Side-chain choices in a minibinder against a DUF2087 domain

The target was a DUF2087 domain-containing protein from Thermanaerothrix. Its binding site consisted mainly of a helical stretch and the loop following it.

Target sequence: MELLTSSQFKQRFTALVLSARDWPRRPQDHHVLLISAVVGLDPERSYTEAEINQHLQRWCLHFGQNLPIDHVSLRRYLIDAGYLQRDSAGQTYRRAHGPLSQPFDPEIETLDLEDLIFQAQQEREARRREHTGGAGSR

Starting binder, 88 residues: SEEERREKEALAAEIRAALAEYGRLARTRRQTNFVRDVLAVVNDQSGRFSPDALERMLGIIQAAVKDIGNLNKYRRQFLEVLDEARAQ

Modelled complex:
Amino acid sequence: MELLTSSQFKQRFTALVLSARDWPRRPQDHHVLLISAVVGLDPERSYTEAEINQHLQRWCLHFGQNLPIDHVSLRRYLIDAGYLQRDSAGQTYRRAHGPLSQPFDPEIETLDLEDLIFQAQQEREARRREHTGGAGSR
Amino acid sequence: SEEERREKEALAAEIRAALAEYGRLARTRRQTNFVRDVLAVVNDQSGRFSPDALERMLGIIQAAVKDIGNLNKYRRQFLEVLDEARAQ
């Protein structure tokens, strides 16, 4: 199973957040978004459902703005793909590395995803203004 | 504090009303998703926020209603308040 590199992650994550209009069907893109949703979670900690929901609601506000997905569906996707595991008692969640999950470069854990998206958005807007010649309406 | 609880409930209700107004004006997926996502936060988390945080959130949503085309600004402001509220 190939390792997802930091360079691949940055390129795909930025493109998906800024441009995707549907949840991606390509396996790598699917995993890129799911990894981005769990890298902020402590792998040694148990979370209540409320805490997981708070984390995923924040993800939706930051990165899900163009996607037809809510935090409940995202949570289900994370469990199905092996990034999140629900306790047998049904009350707590832990970050996981299930057999369906994508191995990835640990450097990805250190990325400032919000800043990455902010910078990419600013570059897109600046390029758009340059191509319209500053006048826009003419 | 009973007074604080009543204040928070009133602020959450005002936020929901402002979100409903925003939803009536929304024309893009990003705008409707903003309503969906902020409503989820308020419904699940408002009891944990201070009255000050809720008042700031209300002000942001009310401003967004009056300036509907500037969503990126208000989403970012809301997230800043949310992050501060969670740190409390």
């Amino acid at each position: 199973m190939e390792l997802l590199t930091s360079s691949q992650f940055k390129q795909r994550f930025t493109a998906l957040v800024l441009s995707a209009r549907d949840w991606p069907r390509r396996p790598q893109d699917h995993h890129v978004l799911l990894i981005s949703a769990v890298v902020g979670l402590d792998p040694e900690r148990s979370y209540t459902e409320a805490e997981i929901n708070q984390h995923l609601q924040r993800w939706c506000l930051h990165f899900g703005q163009n996607l037809p997905i809510d935090h409940v569906s995202l949570r289900r996707y994370l469990i199905d793909a092996g990034y999140l595991q629900r306790d047998s008692a049904g009350q707590t969640y832990r970050r996981a590395h299930g057999p369906l999950s994508q191995p990835f470069d640990p450097e990805i854990e250190t990325l400032d995803l919000e800043d990455l998206i902010f910078q990419a958005q600013q570059e897109r807007e600046a390029r758009r203004r340059e191509h319209t010649g500053g006048a826009g309406s003419r | 504090s009973e007074e604080e609880r009543r204040e928070k409930e009133a602020l959450a209700a005002e936020i929901r009303a402002a979100l409903a107004e925003y939803g009536r004006l929304a024309r893009t997926r990003r705008q409707t998703n903003f309503v969906r996502d902020v409503l989820a936060v308020v419904n699940d988390q408002s009891g944990r926020f201070s009255p000050d945080a809720l008042e700031r959130m209300l002000g942001i949503i009310q401003a967004a209603v009056k300036d509907i085309g500037n969503l990126n600004k208000y989403r970012r402001q809301f997230l800043e308040v949310l992050d501060e509220a969670r740190a409390q």

The target's helix presented Gln54, Gln57, Arg58, Cys60, Leu61 and His62, and its loop ran from Gln65 to Asp70, with Arg21 nearby. The binder met this surface with helices 2 and 4. All structures and binding outcomes here were computer predictions, not measurements. Each mutant was made from, and compared with, the best binder so far, called the parent sequence. Substitutions always refer to the binder.

The first mutant, R30G/V38L/R76K, was predicted to bind far more weakly than the parent sequence. Arg30 had hydrogen-bonded to target Gln65 and lain against Gln65 and Asn66, which glycine hardly reached. Leu38 made closer contact with target Leu61, and position 76 stayed off the interface. Glycine removes a side chain and destabilizes helices, making it a plausible but unproven cause.

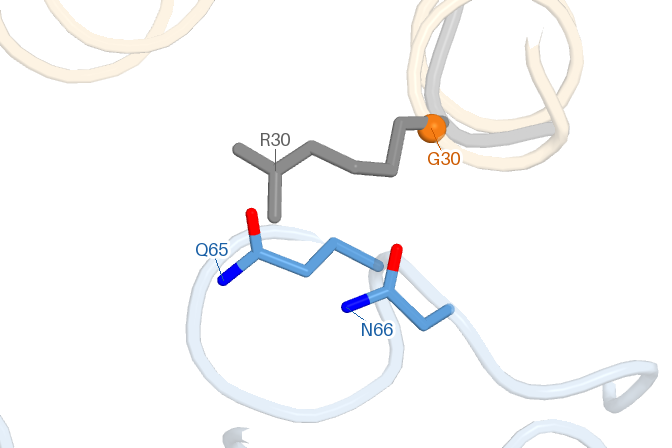
R30G beside target Gln65 and Asn66, with the old side chain gray, the new one orange and target residues blue. Only one of the repeated predictions is pictured each time, with dashes for its possible hydrogen bonds; the text goes by what most predictions agree on, which may be fewer bonds.

D37F produced much looser predicted binding. Asp37, on helix 2, had sat against target Cys60 and Leu61, and the mutant could not be placed reliably. Although those neighbors are nonpolar, the space probably could not hold an aromatic ring.

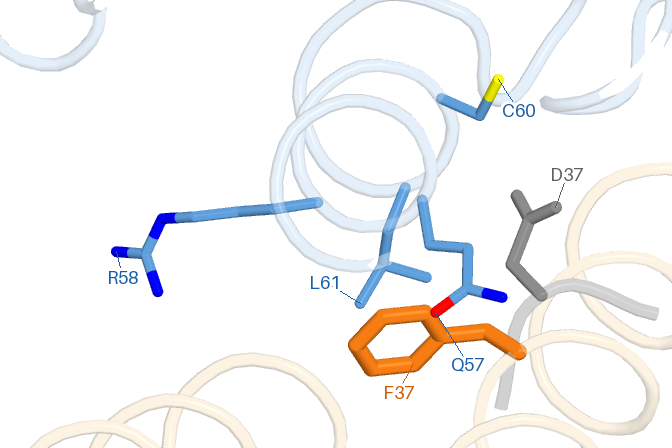
D37F with target Gln57, Arg58, Cys60 and Leu61.

The modelled affinity of V38A roughly equaled that of the parent sequence, which was retained. Valine and alanine both only grazed target Leu61, so trimming this side chain apparently cost little.

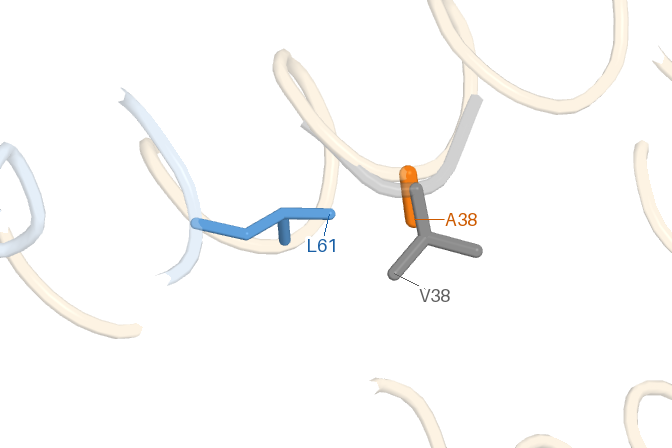
V38A with target Leu61.

With V38I/R75L/R76V in place, the binder was predicted to fall far short of the parent sequence. No dependable complex emerged. Of the replaced residues, only Arg75 on helix 4 had been substantially engaged, hydrogen-bonding to target Gln65 and the backbone of Leu61. Leucine cannot supply those bonds, though the other substitutions may have contributed.

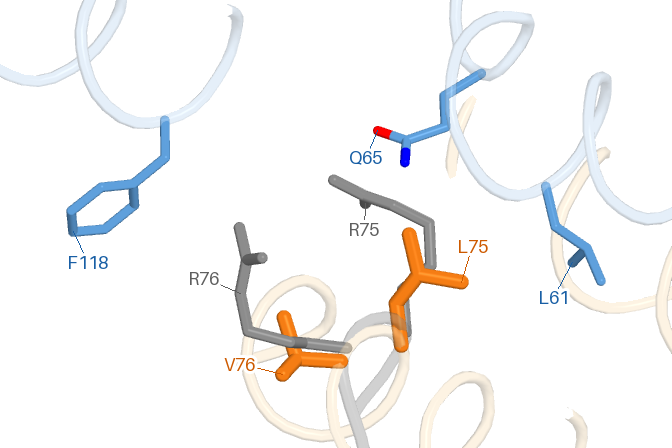
R75L and R76V with target Leu61, Gln65 and Phe118.

For R29Y, predicted binding was greatly weakened. Arg29 had hydrogen-bonded to the backbone at target Arg21 and Asn66, and the mutant's position was uncertain. Arginine's flexible reach and donor groups suit exposed backbone carbonyls, which a rigid tyrosine presumably served poorly.

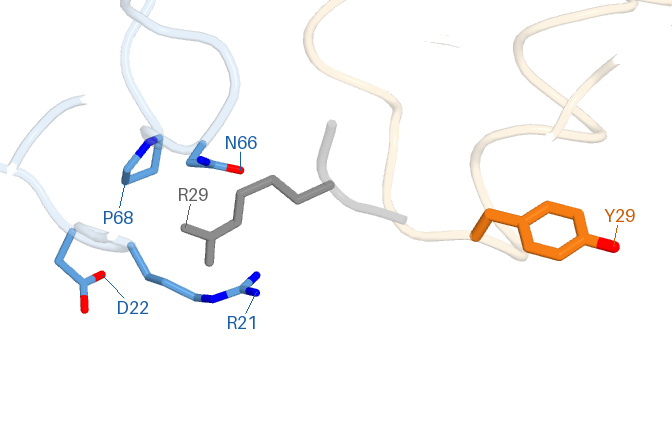
R29Y laid onto the earlier pose, with target Arg21, Asp22, Asn66 and Pro68.

R30K gave tighter computed binding and became the parent sequence. Lysine still rested against target Gln65 and Asn66 but lacked arginine's hydrogen bond to Gln65. That bond was evidently dispensable. The slimmer side chain may have fitted the loop more easily, but the contacts did not explain the gain.

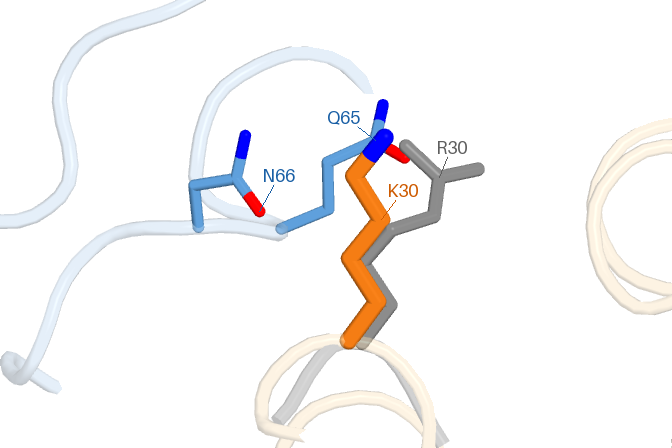
R30K with target Gln65 and Asn66.

The predicted affinity of R36W trailed far behind that of the parent sequence. Arg36 had hydrogen-bonded to the backbone of target Leu67 and Ile69 and lain against Asp70. Tryptophan, bulky and uncharged, seemed ill suited to this polar edge, and the model found no convincing arrangement.

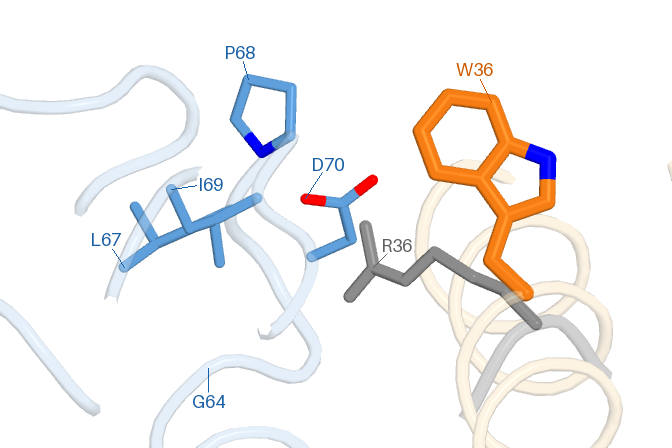
R36W with target Gly64, Leu67, Pro68, Ile69 and Asp70.

Carrying V41F/L79K/D83E, the binder was expected to perform much worse than the parent sequence. Val41 had skimmed target Gln57 and Leu61, Leu79 had covered Leu61 and His62, and Asp83 had formed a salt bridge with Arg58. Added bulk, charge on a nonpolar patch or a lengthened acid could each have hurt, but without a trustworthy structure none could be singled out.

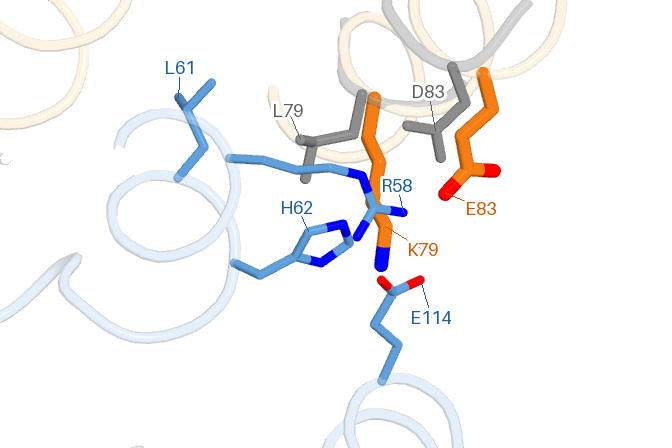
L79K and D83E laid onto the earlier pose, with target Arg58, Leu61, His62 and Glu114.

For R29Q/D44N/L79Y, the prediction was sharply weakened binding, again with no reliable placement. Arg29 had bonded to the target's backbone despite the like charge of nearby Arg21, Asp44 had hydrogen-bonded to target Gln57, and Leu79 had covered Leu61 and His62. With all three altered, the loss could not be apportioned.

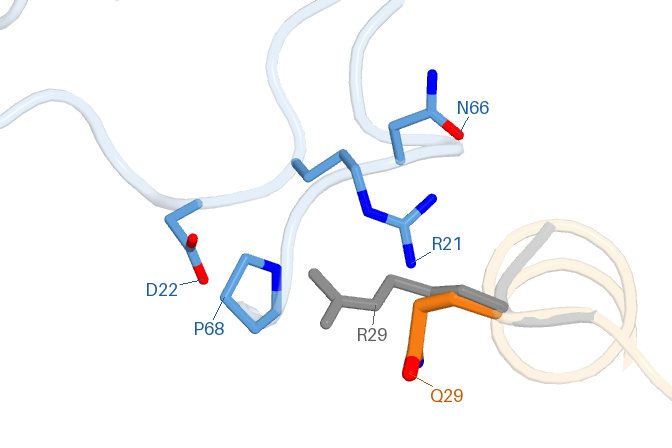
R29Q laid onto the earlier pose, with target Arg21, Asp22, Asn66 and Pro68.

D44E/R48F/R75E led to far looser modelled binding. The binder adopted a different pose, in which Glu44 lacked the bond Asp44 had made to target Gln57, and position 48 remained out of contact. Arg75 had engaged target Gln65, whereas Glu75 formed a salt bridge with Arg58 and a hydrogen bond with His62. Attractive new pairs thus did not guarantee a better interface.

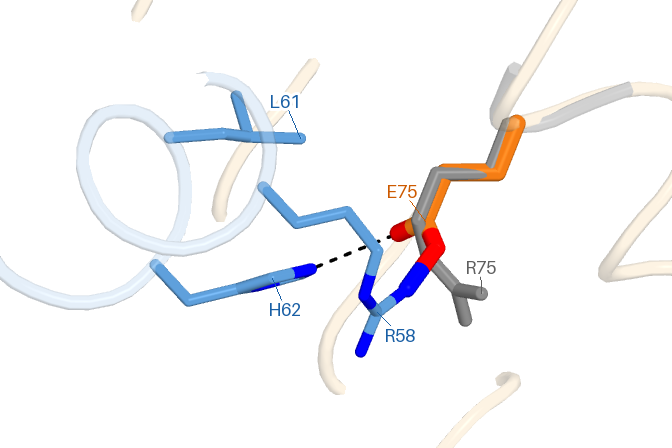
R75E with target Arg58, Leu61 and His62, the old binder laid onto the new pose.

The affinity computed for N33Y fell below that of the parent sequence. Asn33 had hydrogen-bonded to the backbone of target Gln65 and Leu67. Tyrosine instead lay across Asn66, Leu67 and Pro68, while binder Arg29 and Lys30 lost some packing against the loop. The ring's surface contact apparently did not repay the loss of a small amide matched to the backbone.

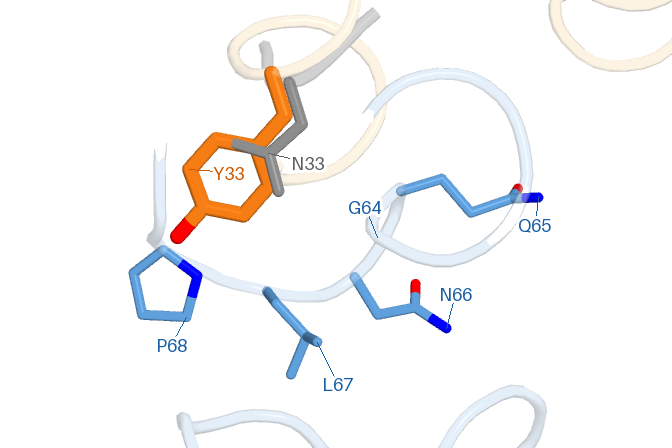
N33Y with target Gly64, Gln65, Asn66, Leu67 and Pro68.

With D37N/E55R/I61M, the binder was predicted to outperform the parent sequence, and it took over that role. Asn37 sat against target Cys60 and Leu61 as aspartate had, while binder positions 55 and 61, on helix 3, made no lasting contact. Arg75 regained its bond to the target's Leu61 backbone, although binder residues 29, 30 and 33 lost some loop packing. A neutral amide may be easier to bury than an acid, but D37N was never tested alone.

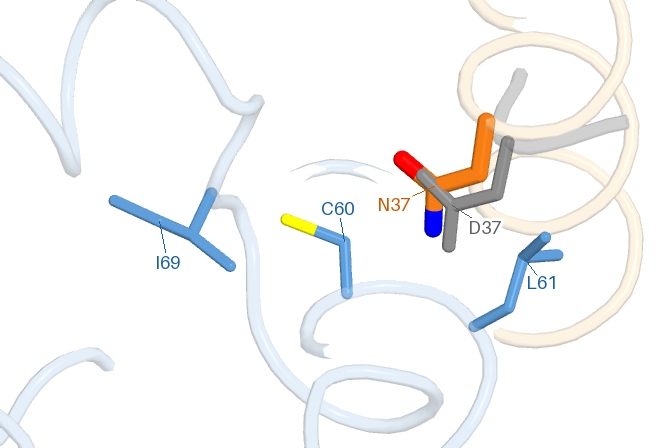
D37N with target Cys60, Leu61 and Ile69.

For Q45M/R75L/L82D, computed binding was much weakened. Met45 kept glutamine's contact with target Gln54 but lost its hydrogen bond to Gln57. Leu75 still touched target Gln65, without arginine's hydrogen bonds. Asp82 bonded to target His62 where leucine had only brushed Leu61, and binder Phe34 came away from Leu61. The lost polar anchors and nonpolar cover probably outweighed the new contacts.

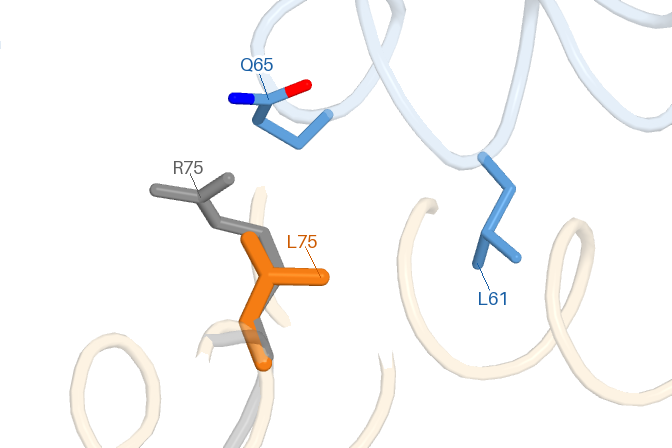
R75L with target Leu61 and Gln65, the old binder laid onto the new pose.

E14R/F49I/A53I yielded tighter predicted binding and was adopted as the parent sequence. These binder positions, in helix 1, a loop and helix 3, had no persistent target contact before or after. Elsewhere, binder Arg36, Asp83 and Arg86 settled against target Pro68, Arg58 and Gln54, respectively, while Asn37 left Cys60. An indirect effect on the binder's helices was possible, but no single substitution could be credited.

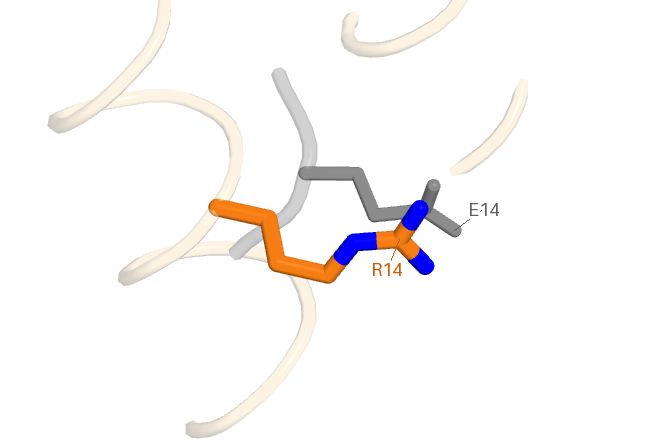
E14R, with no target residue close enough to be drawn.

The expected affinity of R75T trailed that of the parent sequence. Threonine scarcely reached target Leu61 and Gln65, to which arginine had hydrogen-bonded. Binder Asn37 gained a bond to the target's Cys60 backbone, but Phe34, Asp83 and Arg86 lost packing. This lone substitution suggested that position 75 needed arginine's reach and donor groups.

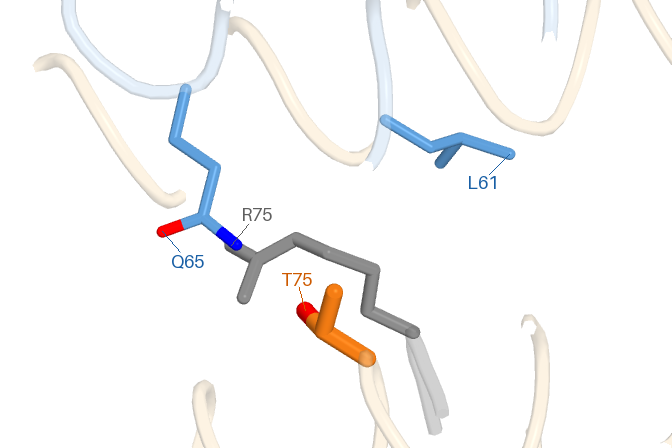
R75T with target Leu61 and Gln65.

With R75E alone, the binder underperformed the parent sequence by a wide predicted margin. Glutamate still lay against target Gln65 but made none of arginine's hydrogen bonds, and binder Arg29, Arg36 and Asp83 lost packing. A carboxylate cannot donate to a backbone carbonyl and may be repelled by it, which could explain why the penalty exceeded threonine's.

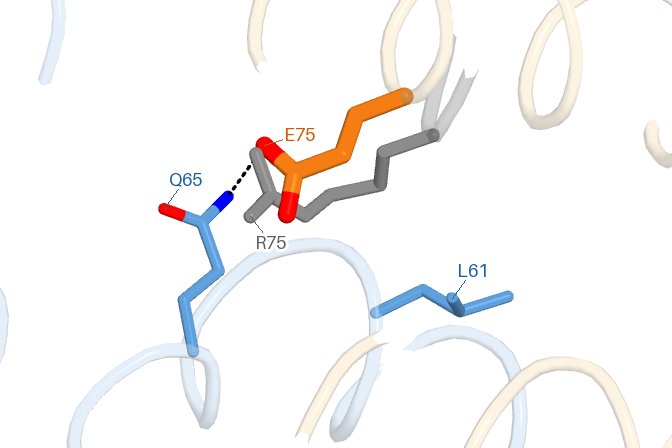
R75E with target Leu61 and Gln65.

The best design therefore carried E14R/R30K/D37N/F49I/A53I/E55R/I61M. It was predicted to bind far better than the starting binder, with a confidently modelled interface.

Final sequence: SEEERREKEALAARIRAALAEYGRLARTRKQTNFVRNVLAVVNDQSGRISPDILRRMLGIMQAAVKDIGNLNKYRRQFLEVLDEARAQ

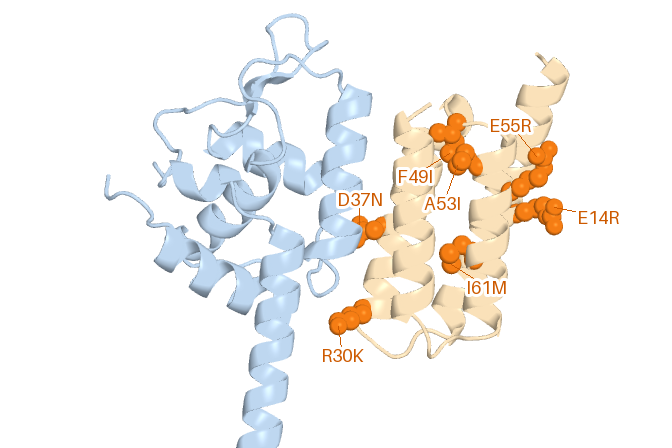
The final complex, with the target pale blue, the binder pale orange and side chains differing from the start as orange spheres.

Overall, the predictions favored nonpolar cover for target Leu61, surrounded by hydrogen bonds to the target's backbone and amides. Binder Phe34, Phe78 and Leu79 supplied that cover, along with a compact Asn37. The clearest polar preferences were for Asn33 and Arg36 along the target's loop, Arg75 at Leu61 and Gln65, and Arg29 near Arg21, although that last residue ended with packing contact only. Lysine was preferred to arginine at binder position 30. Binder Asp44 and Gln45 bonded to target Asn53, Gln54 and Gln57, and binder Asp83 paired with target Arg58, but these were never varied singly.

The predictions argued against the aromatic rings tried at binder positions 29, 33, 36 and 37, and against short, acidic or nonpolar replacements for Arg75. They tolerated alanine at position 38, and suggested that positions away from the interface were also worth varying.